User: The target is an excisionase from Actinomycetes: MSTDRLWTLQELAKFLGVPTQSIYQMNWKGTGPRSYKVGRHRRYDPRDVQQWLETRSSDAGSGR

The starting nanobody, with both chains numbered sequentially: QVQLQESGGGLVQAGGSLRLSCKASGITSKINVTTWYRQAPGKERELVALINIIGYIKTVDSVKGRFTISRDNVQNTVYLEMNNLKPEDTAVYYCNAFIFEYLRNYWGQGTQVTVSS

Here is the predicted structure of the unmutated complex.
Amino acid sequence: MSTDRLWTLQELAKFLGVPTQSIYQMNWKGTGPRSYKVGRHRRYDPRDVQQWLETRSSDAGSGR
Amino acid sequence: QVQLQESGGGLVQAGGSLRLSCKASGITSKINVTTWYRQAPGKERELVALINIIGYIKTVDSVKGRFTISRDNVQNTVYLEMNNLKPEDTAVYYCNAFIFEYLRNYWGQGTQVTVSS
């Protein structure tokens, strides 16, 4: 998997299967994956997104 | 409470096929991303393939063309079809489900896949 290409906010929303407004809310709340500003735009490294998914709260009964 | 159960692992000869299943239960919200990982002895866990709620699929290059991920929304089950298996595919395979509404991920217990020469 190549991770050299950063994602737009719209690509992150598509990946998570949510409206872009949900990403804006995450950014406002500070609960989303690490992002980088390129000018006025936020960009996301897919590797950071995957790590963010894995580090959300986990139930002990459903995994390691 | 959400629970994931992997099944379908086993011992198979090189060139063979297996179909792994990840069945989710206890779901009160939609699973946004389901991911298969694998971990071989002495190695770090690695991503294999994922599928999201709208059908986006990502498969890592090392298994592309050999492994196919799919979803059955009626059964709340995600599959990993593994063809042309090689000894280097030997690992414990784990499924992971991410639910955006809760900002949580859930893991199964894992299923062993062993590919002999």

Expert: All structures and binding effects here are model predictions, not experimental findings.

User: The first candidate has binder mutations N32G and L103W. Asn32 in CDR1 hydrogen-bonds to target Leu16's backbone, and Leu103 in CDR3 touches target Trp52. Do they reduce predicted affinity?

Expert: Yes, sharply. No reliable pose emerges, so neither the lost amide nor the added bulk can be singled out.

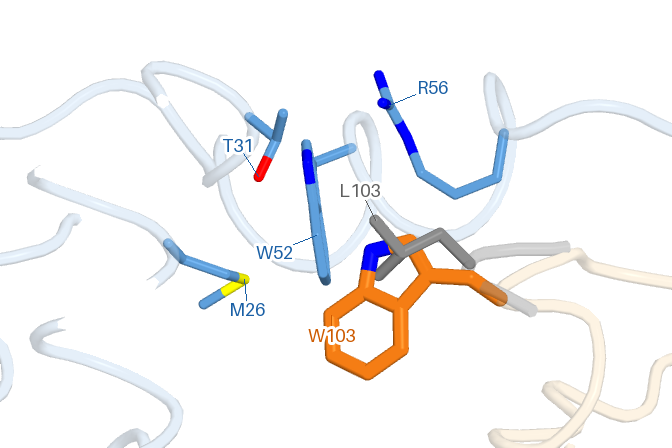
L103W overlaid on the earlier pose near target Trp52, with the old side chain gray, the new orange and target residues blue. In every panel, a dashed line is a polar contact in that particular model; the text counts only contacts that most of the models share.

User: Next come R104K and N105D in CDR3. Arg104 touches target Ser57, while Asn105 hydrogen-bonds to Leu53, Glu54, Arg56, Ser57 and Ser58. True or false: predicted binding changes very little.

Expert: False; it deteriorates greatly, leaving the pose uncertain. One possible cause is that aspartate cannot donate side-chain hydrogen bonds to the target's backbone.

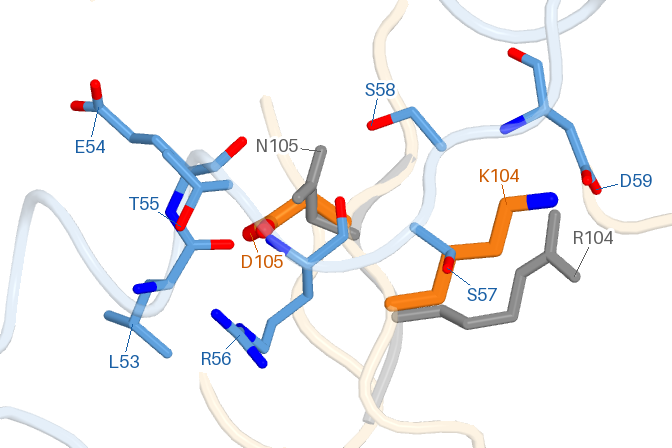
R104K and N105D overlaid on the earlier pose beside target Leu53 through Asp59.

User: Any predicted penalty from N32S with F98N? Asn32 bonds to target Leu16, and Phe98 in CDR3 lies against Leu16, Trp52, Leu53 and Arg56.

Expert: Yes, a large one, again without a trustworthy pose. Asparagine probably suits that mostly hydrophobic patch poorly, though N32S may contribute.

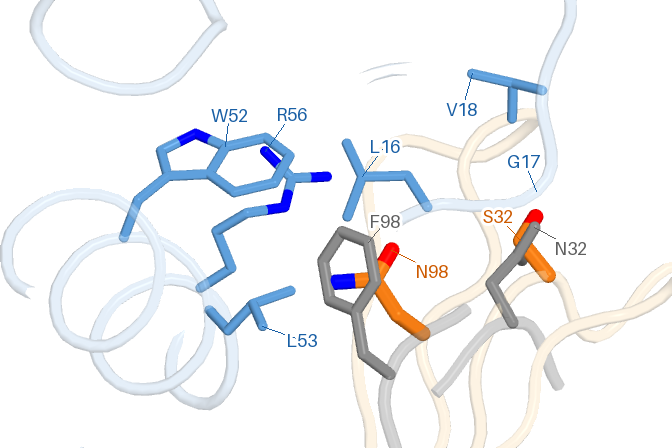
N32S and F98N near target Leu16, Trp52, Leu53 and Arg56.

User: N105G alone removes the side chain bonded to the target's Leu53–Ser58 stretch. Tighter, looser or the same predicted binding?

Expert: Tighter, making this the working design. Gly105 only grazes target Arg56 and Ser57, and binder Tyr106 leaves Asp59. However, the binder's Asn96 now hydrogen-bonds to Ser57, its Trp107 rests there too, and its Leu103 backbone bonds to Arg56. Glycine seems to let the loop settle against the end of the target's helix.

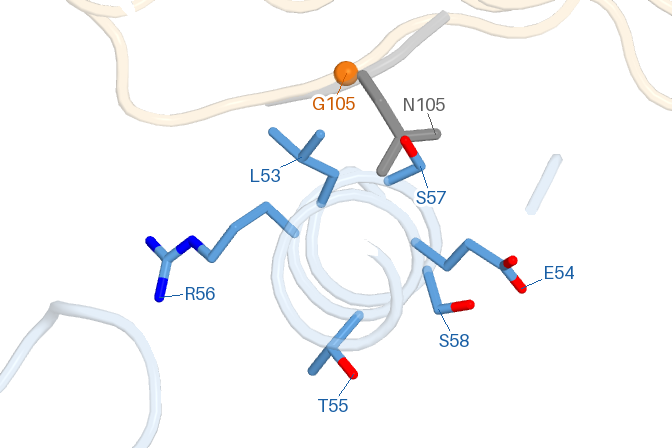
N105G beside target Leu53 through Ser58.

User: Tyr106 in CDR3 now just brushes target Ser57. Does predicted binding survive Y106N intact?

Expert: Yes, essentially unchanged. Asparagine also brushes Ser57, suggesting a peripheral position. The working design keeps tyrosine.

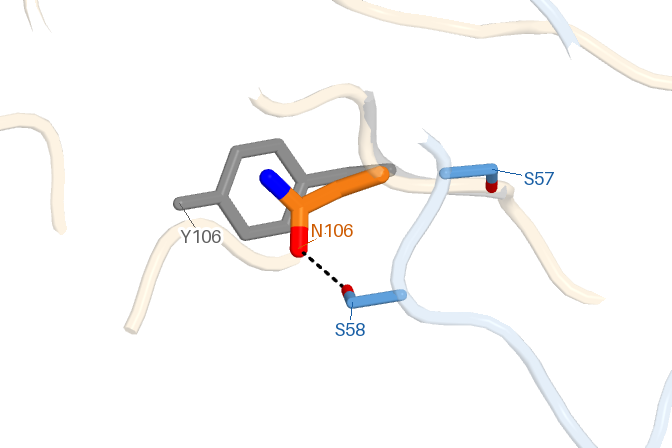
Y106N near target Ser57 and Ser58.

User: Phe100 in CDR3 covers target Leu16, Val18, Ser22 and Met26. Predicted verdict on F100L?

Expert: Strongly detrimental. Leucine retains only Val18, although binder Leu103 gains packing against target Thr31 and Arg56. The patch apparently needs the ring's breadth as well as its hydrophobicity.

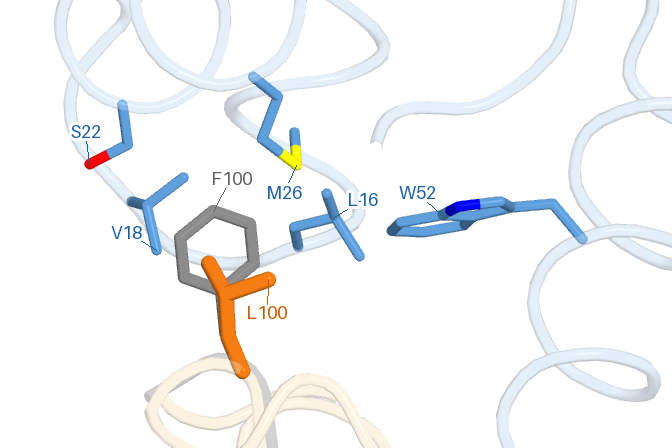
F100L near target Leu16, Val18, Ser22 and Met26.

User: Leu103 touches target Trp52 and bonds through its backbone to Arg56. Does L103V reduce predicted affinity?

Expert: No, it leaves it about as is. Valine preserves both interactions and also leans on Arg56, so a shorter hydrophobe seems sufficient. Leucine stays.

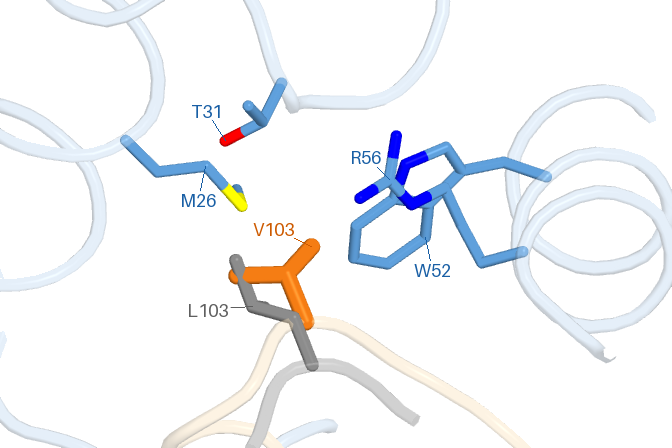
L103V near target Trp52 and Arg56.

User: In CDR2, Asn52 hydrogen-bonds to the backbone of target Lys14 and Phe15, and Ile53 rests on Gly17. True or false: N52R with I53L hardly changes predicted binding.

Expert: False; it deteriorates badly. Arg52 touches Phe15 without those bonds, Leu53 scarcely reaches Gly17, and binder Tyr56 loses Phe15. The short amide probably fits this backbone better, but the mutations aren't separated.

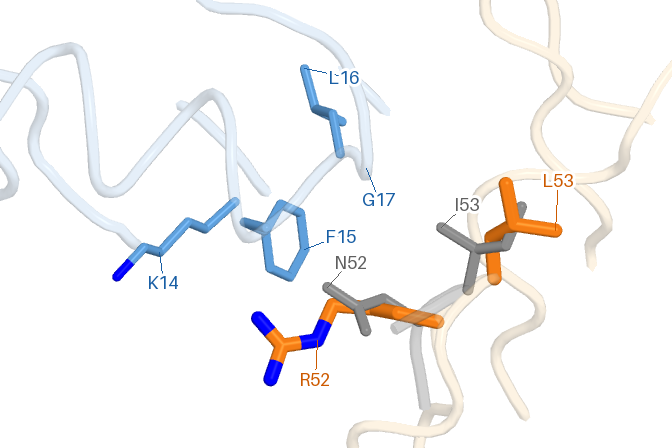
N52R and I53L beside target Lys14 through Gly17.

User: Any predicted penalty from G105I, where glycine skims target Arg56 and Ser57?

Expert: Yes, a penalty. Isoleucine contacts Leu53, Arg56 and Ser57, and new hydrogen bonds form from its backbone and binder Trp107. But binder Asn96 and Leu103 lose theirs, and framework Leu47 leaves target Gln50. The bulk likely disturbs the loop's seating.

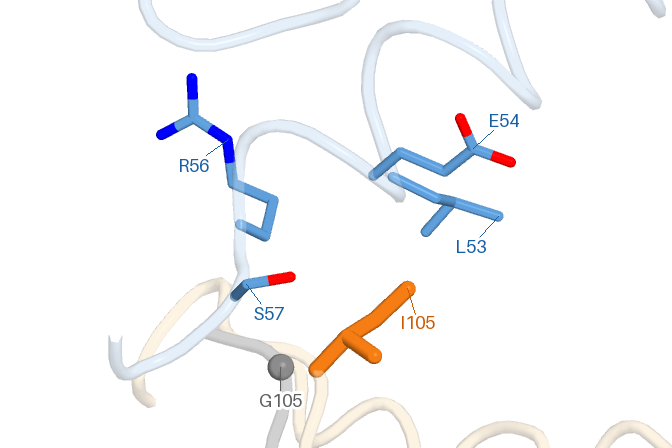
G105I beside target Leu53, Arg56 and Ser57.

User: Now F100L with L103F, moving the ring from the target's Leu16–Met26 patch to the position touching Trp52. Is binding predicted to be tighter, looser or the same?

Expert: Much looser. Phe103 reaches target Met26, Thr31, Trp52 and Arg56, but Leu100 holds only Val18 and Met26, and binder Asn52 loses its bond to Lys14. The new ring apparently cannot substitute for Phe100.

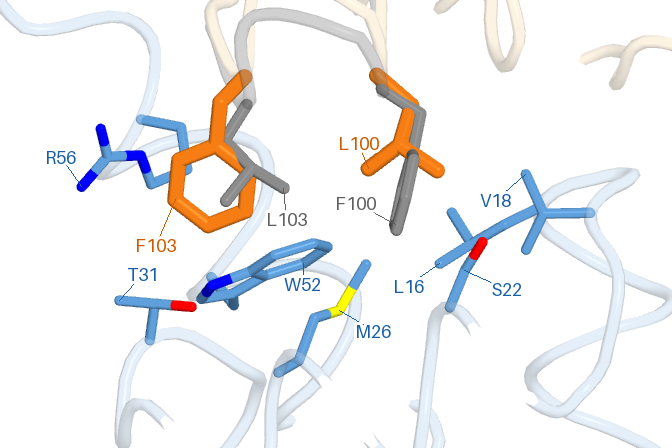
F100L and L103F near target Val18, Met26, Thr31 and Trp52.

User: Does predicted binding survive F100Y with Y106L intact? Phe100 covers that same patch, and Tyr106 skims target Ser57.

Expert: No, it weakens. Tyr100 keeps Val18, Ser22 and Met26 but loses Leu16, and binder Leu47 leaves Gln50. Leu106 stays peripheral, so the added hydroxyl is the likelier cause.

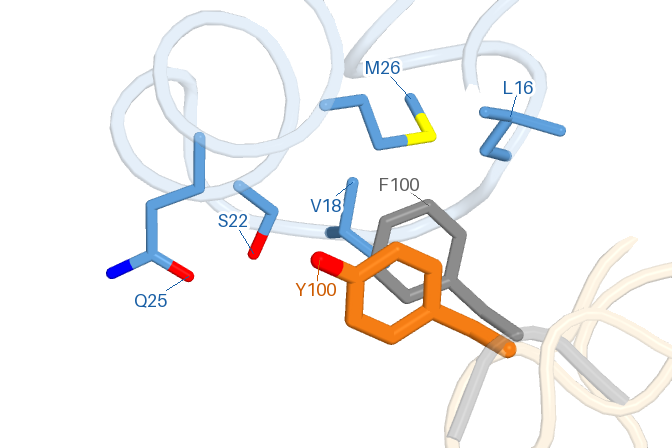
F100Y near target Leu16, Val18, Ser22 and Met26.

User: In CDR2, Ile54 touches target Lys14 and Tyr56 touches Phe15. Predicted verdict on I54N with Y56I?

Expert: Beneficial, and both enter the working design. Asn54 merely grazes Gly17, Ile56 takes over Lys14, and binder Lys58 now touches Phe15. The loop may repack more comfortably, though neither mutation earns credit alone.

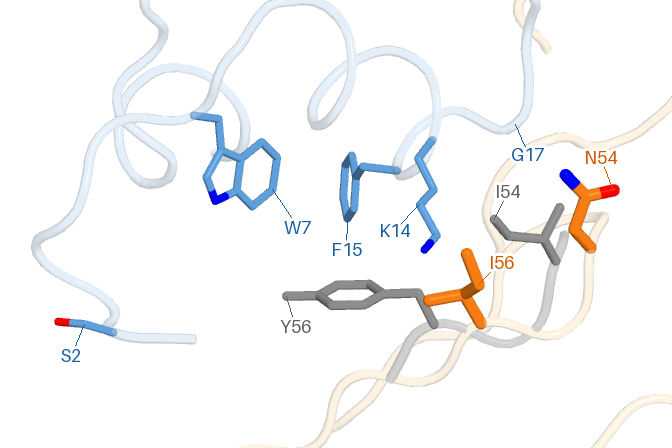
I54N and Y56I near target Lys14, Phe15 and Gly17.

User: Val33 in CDR1 touches target Leu16, and Lys58 in CDR2 touches Phe15. Does V33I with K58I reduce predicted affinity?

Expert: No, it raises it, and both carry forward. Ile33 spans target Phe15, Leu16 and Leu53, while Ile58 meets Thr3, Trp7 and Phe15. Binder Ile56 gains Met1, though Phe98 loses Leu16. Together, the isoleucines plausibly cover this hydrophobic surface more fully.

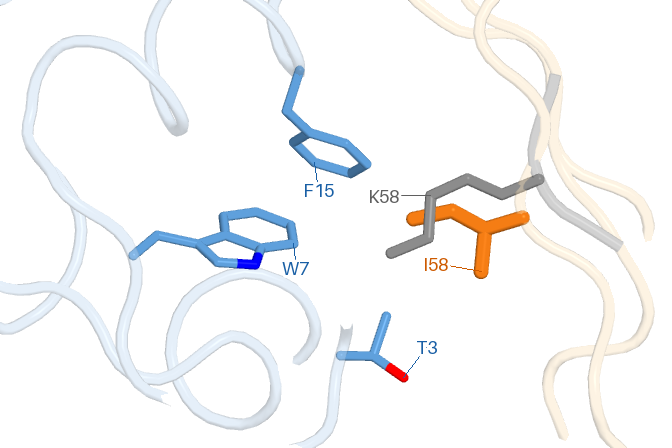
K58I near target Thr3, Trp7 and Phe15.

User: Leu50 in CDR2 touches target Phe15, and Phe98 lies against Trp52, Leu53 and Arg56. True or false: L50V with F98N barely alters predicted binding.

Expert: False; it falls steeply. Val50 keeps Phe15, but Asn98 retains only Leu53, while binder Phe100 loses Ser22 and Leu103 loses Trp52. This suggests that Phe98 also supports its neighbors, although L50V may share the blame.

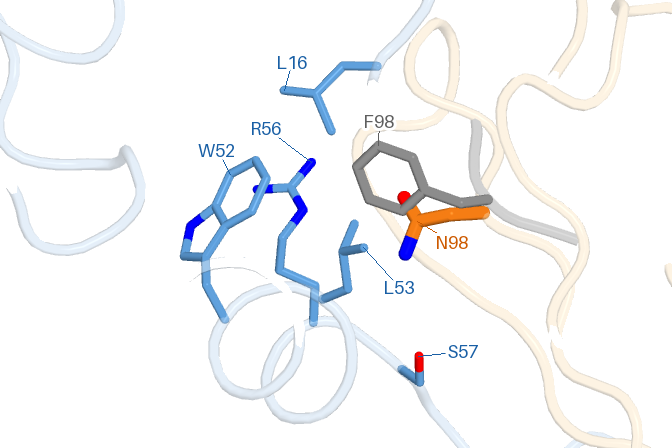
F98N near target Trp52, Leu53 and Arg56.

User: Any predicted penalty from I33M with F100L? Ile33 spans target Phe15, Leu16 and Leu53, and Phe100 covers the Leu16–Met26 patch.

Expert: Yes, a heavy one. Met33 keeps those partners, but Leu100 reaches only Val18 and Ser22. The binder shifts, its Asn32 bonding to target Gly17 instead of Leu16. Losing the ring probably explains much of this, since F100L is costly alone.

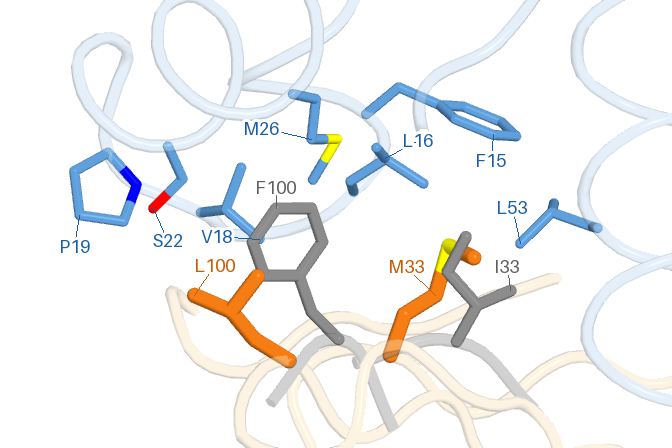
I33M and F100L near target Phe15, Leu16, Val18 and Ser22.

User: Gly105 now shares a backbone hydrogen bond with target Arg56. With G105Y, is predicted binding tighter, looser or the same?

Expert: Far looser, with no dependable pose. A large ring probably cannot fit where the backbones approach so closely.

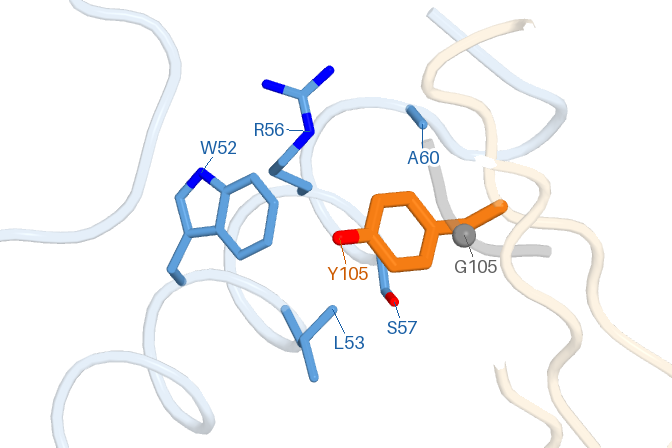
G105Y near target Leu53, Arg56 and Ser57.

User: Does predicted binding survive I33L with I56L intact? Ile33 touches target Phe15, Leu16 and Leu53, and Ile56 touches Met1 and Lys14.

Expert: Yes, about intact. Leu33 drops Leu16, Leu56 trades Lys14 for Phe15, and binder Ile58 loses Trp7. Similar hydrophobic bulk seems adequate, but the working design keeps its isoleucines.

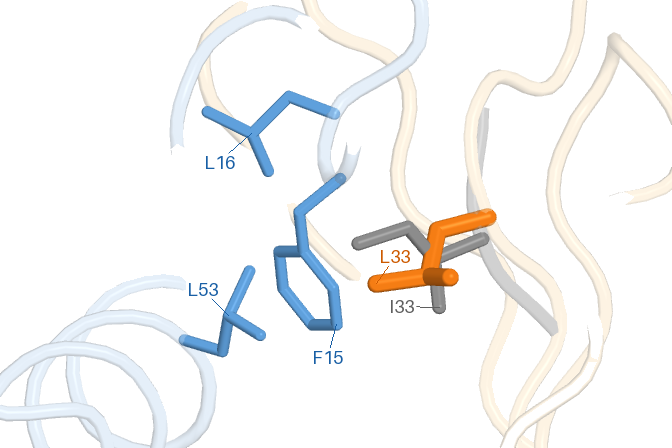
I33L near target Phe15, Leu16 and Leu53.

User: Ile58 meets target Thr3, Trp7 and Phe15, while Phe100 covers Leu16, Val18, Ser22 and Met26. Predicted verdict on I58Q with F100D?

Expert: Severely detrimental. The pose moves, Gln58 touches Met1 and Phe15, and Asp100 hardly reaches Val18. Both mutations put polar groups against largely nonpolar surfaces, and both may hurt.

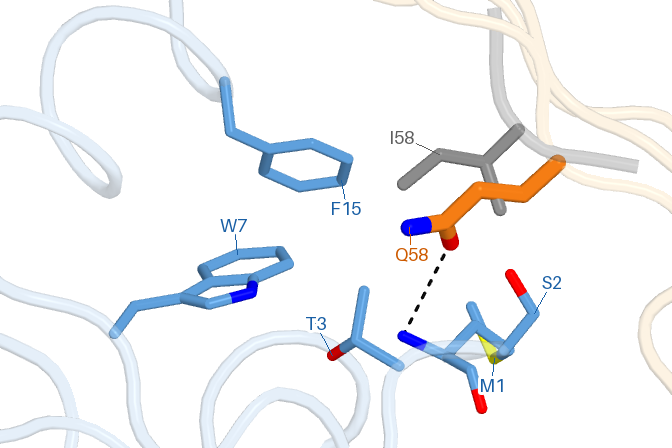
I58Q near target Met1, Thr3, Trp7 and Phe15.

User: Does F100R with G105S reduce predicted affinity? Phe100 covers that same patch, and Gly105 bonds to target Arg56's backbone.

Expert: Yes, greatly, and the pose is unresolved. Arginine likely suits the hydrophobic patch poorly, while serine's own effect remains unknown.

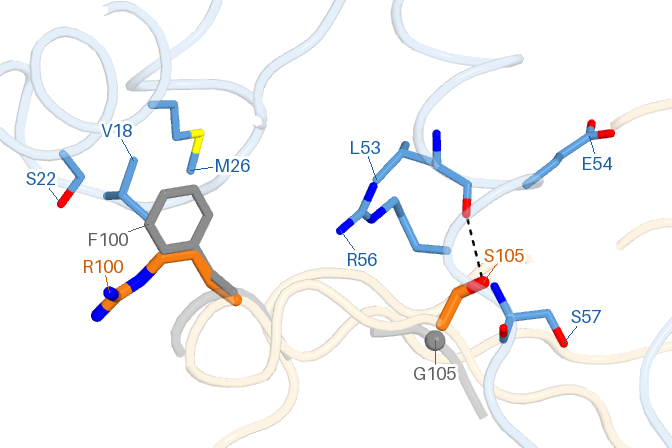
F100R and G105S near target Val18, Met26, Arg56 and Ser57.

User: Which design comes out best?

Expert: The one carrying V33I, I54N, Y56I, K58I and N105G. It has a confidently modelled interface and is predicted to bind far better than the start: QVQLQESGGGLVQAGGSLRLSCKASGITSKINITTWYRQAPGKERELVALININGIIITVDSVKGRFTISRDNVQNTVYLEMNNLKPEDTAVYYCNAFIFEYLRGYWGQGTQVTVSS

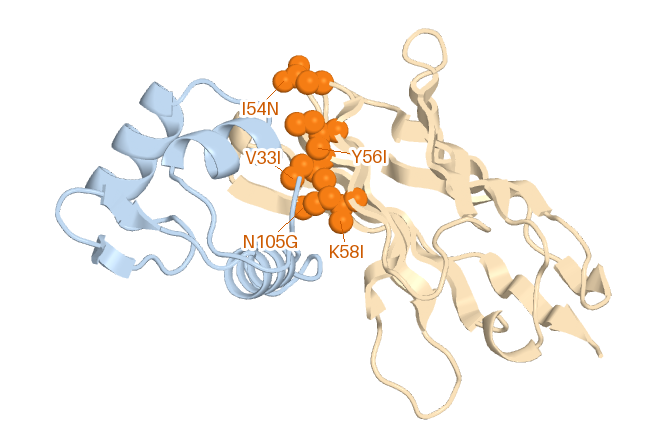
The final complex, with the target pale blue, the binder pale orange and side chains differing from the start as orange spheres.

User: What does this target want from a binder?

Expert: The predictions favor two phenylalanines in CDR3: Phe100 over target Leu16, Val18, Ser22 and Met26, and Phe98 against Trp52, Leu53 and Arg56. They also favor aliphatic side chains at binder positions 33, 50, 56 and 58, around target Phe15, and leucine or valine at 103, beside Trp52.

The best design retains binder Asn32 and Asn52, bonded to the target's Lys14–Leu16 backbone, and framework Tyr37, bonded to Gln50. Glycine is preferred at 105, apparently letting the binder's backbone meet target Arg56 while its Asn96 and Trp107 engage Ser57. Position 106 looks less demanding.

The predictions argue against smaller or polar replacements for either phenylalanine, and against bulk at 105, even when it adds contacts.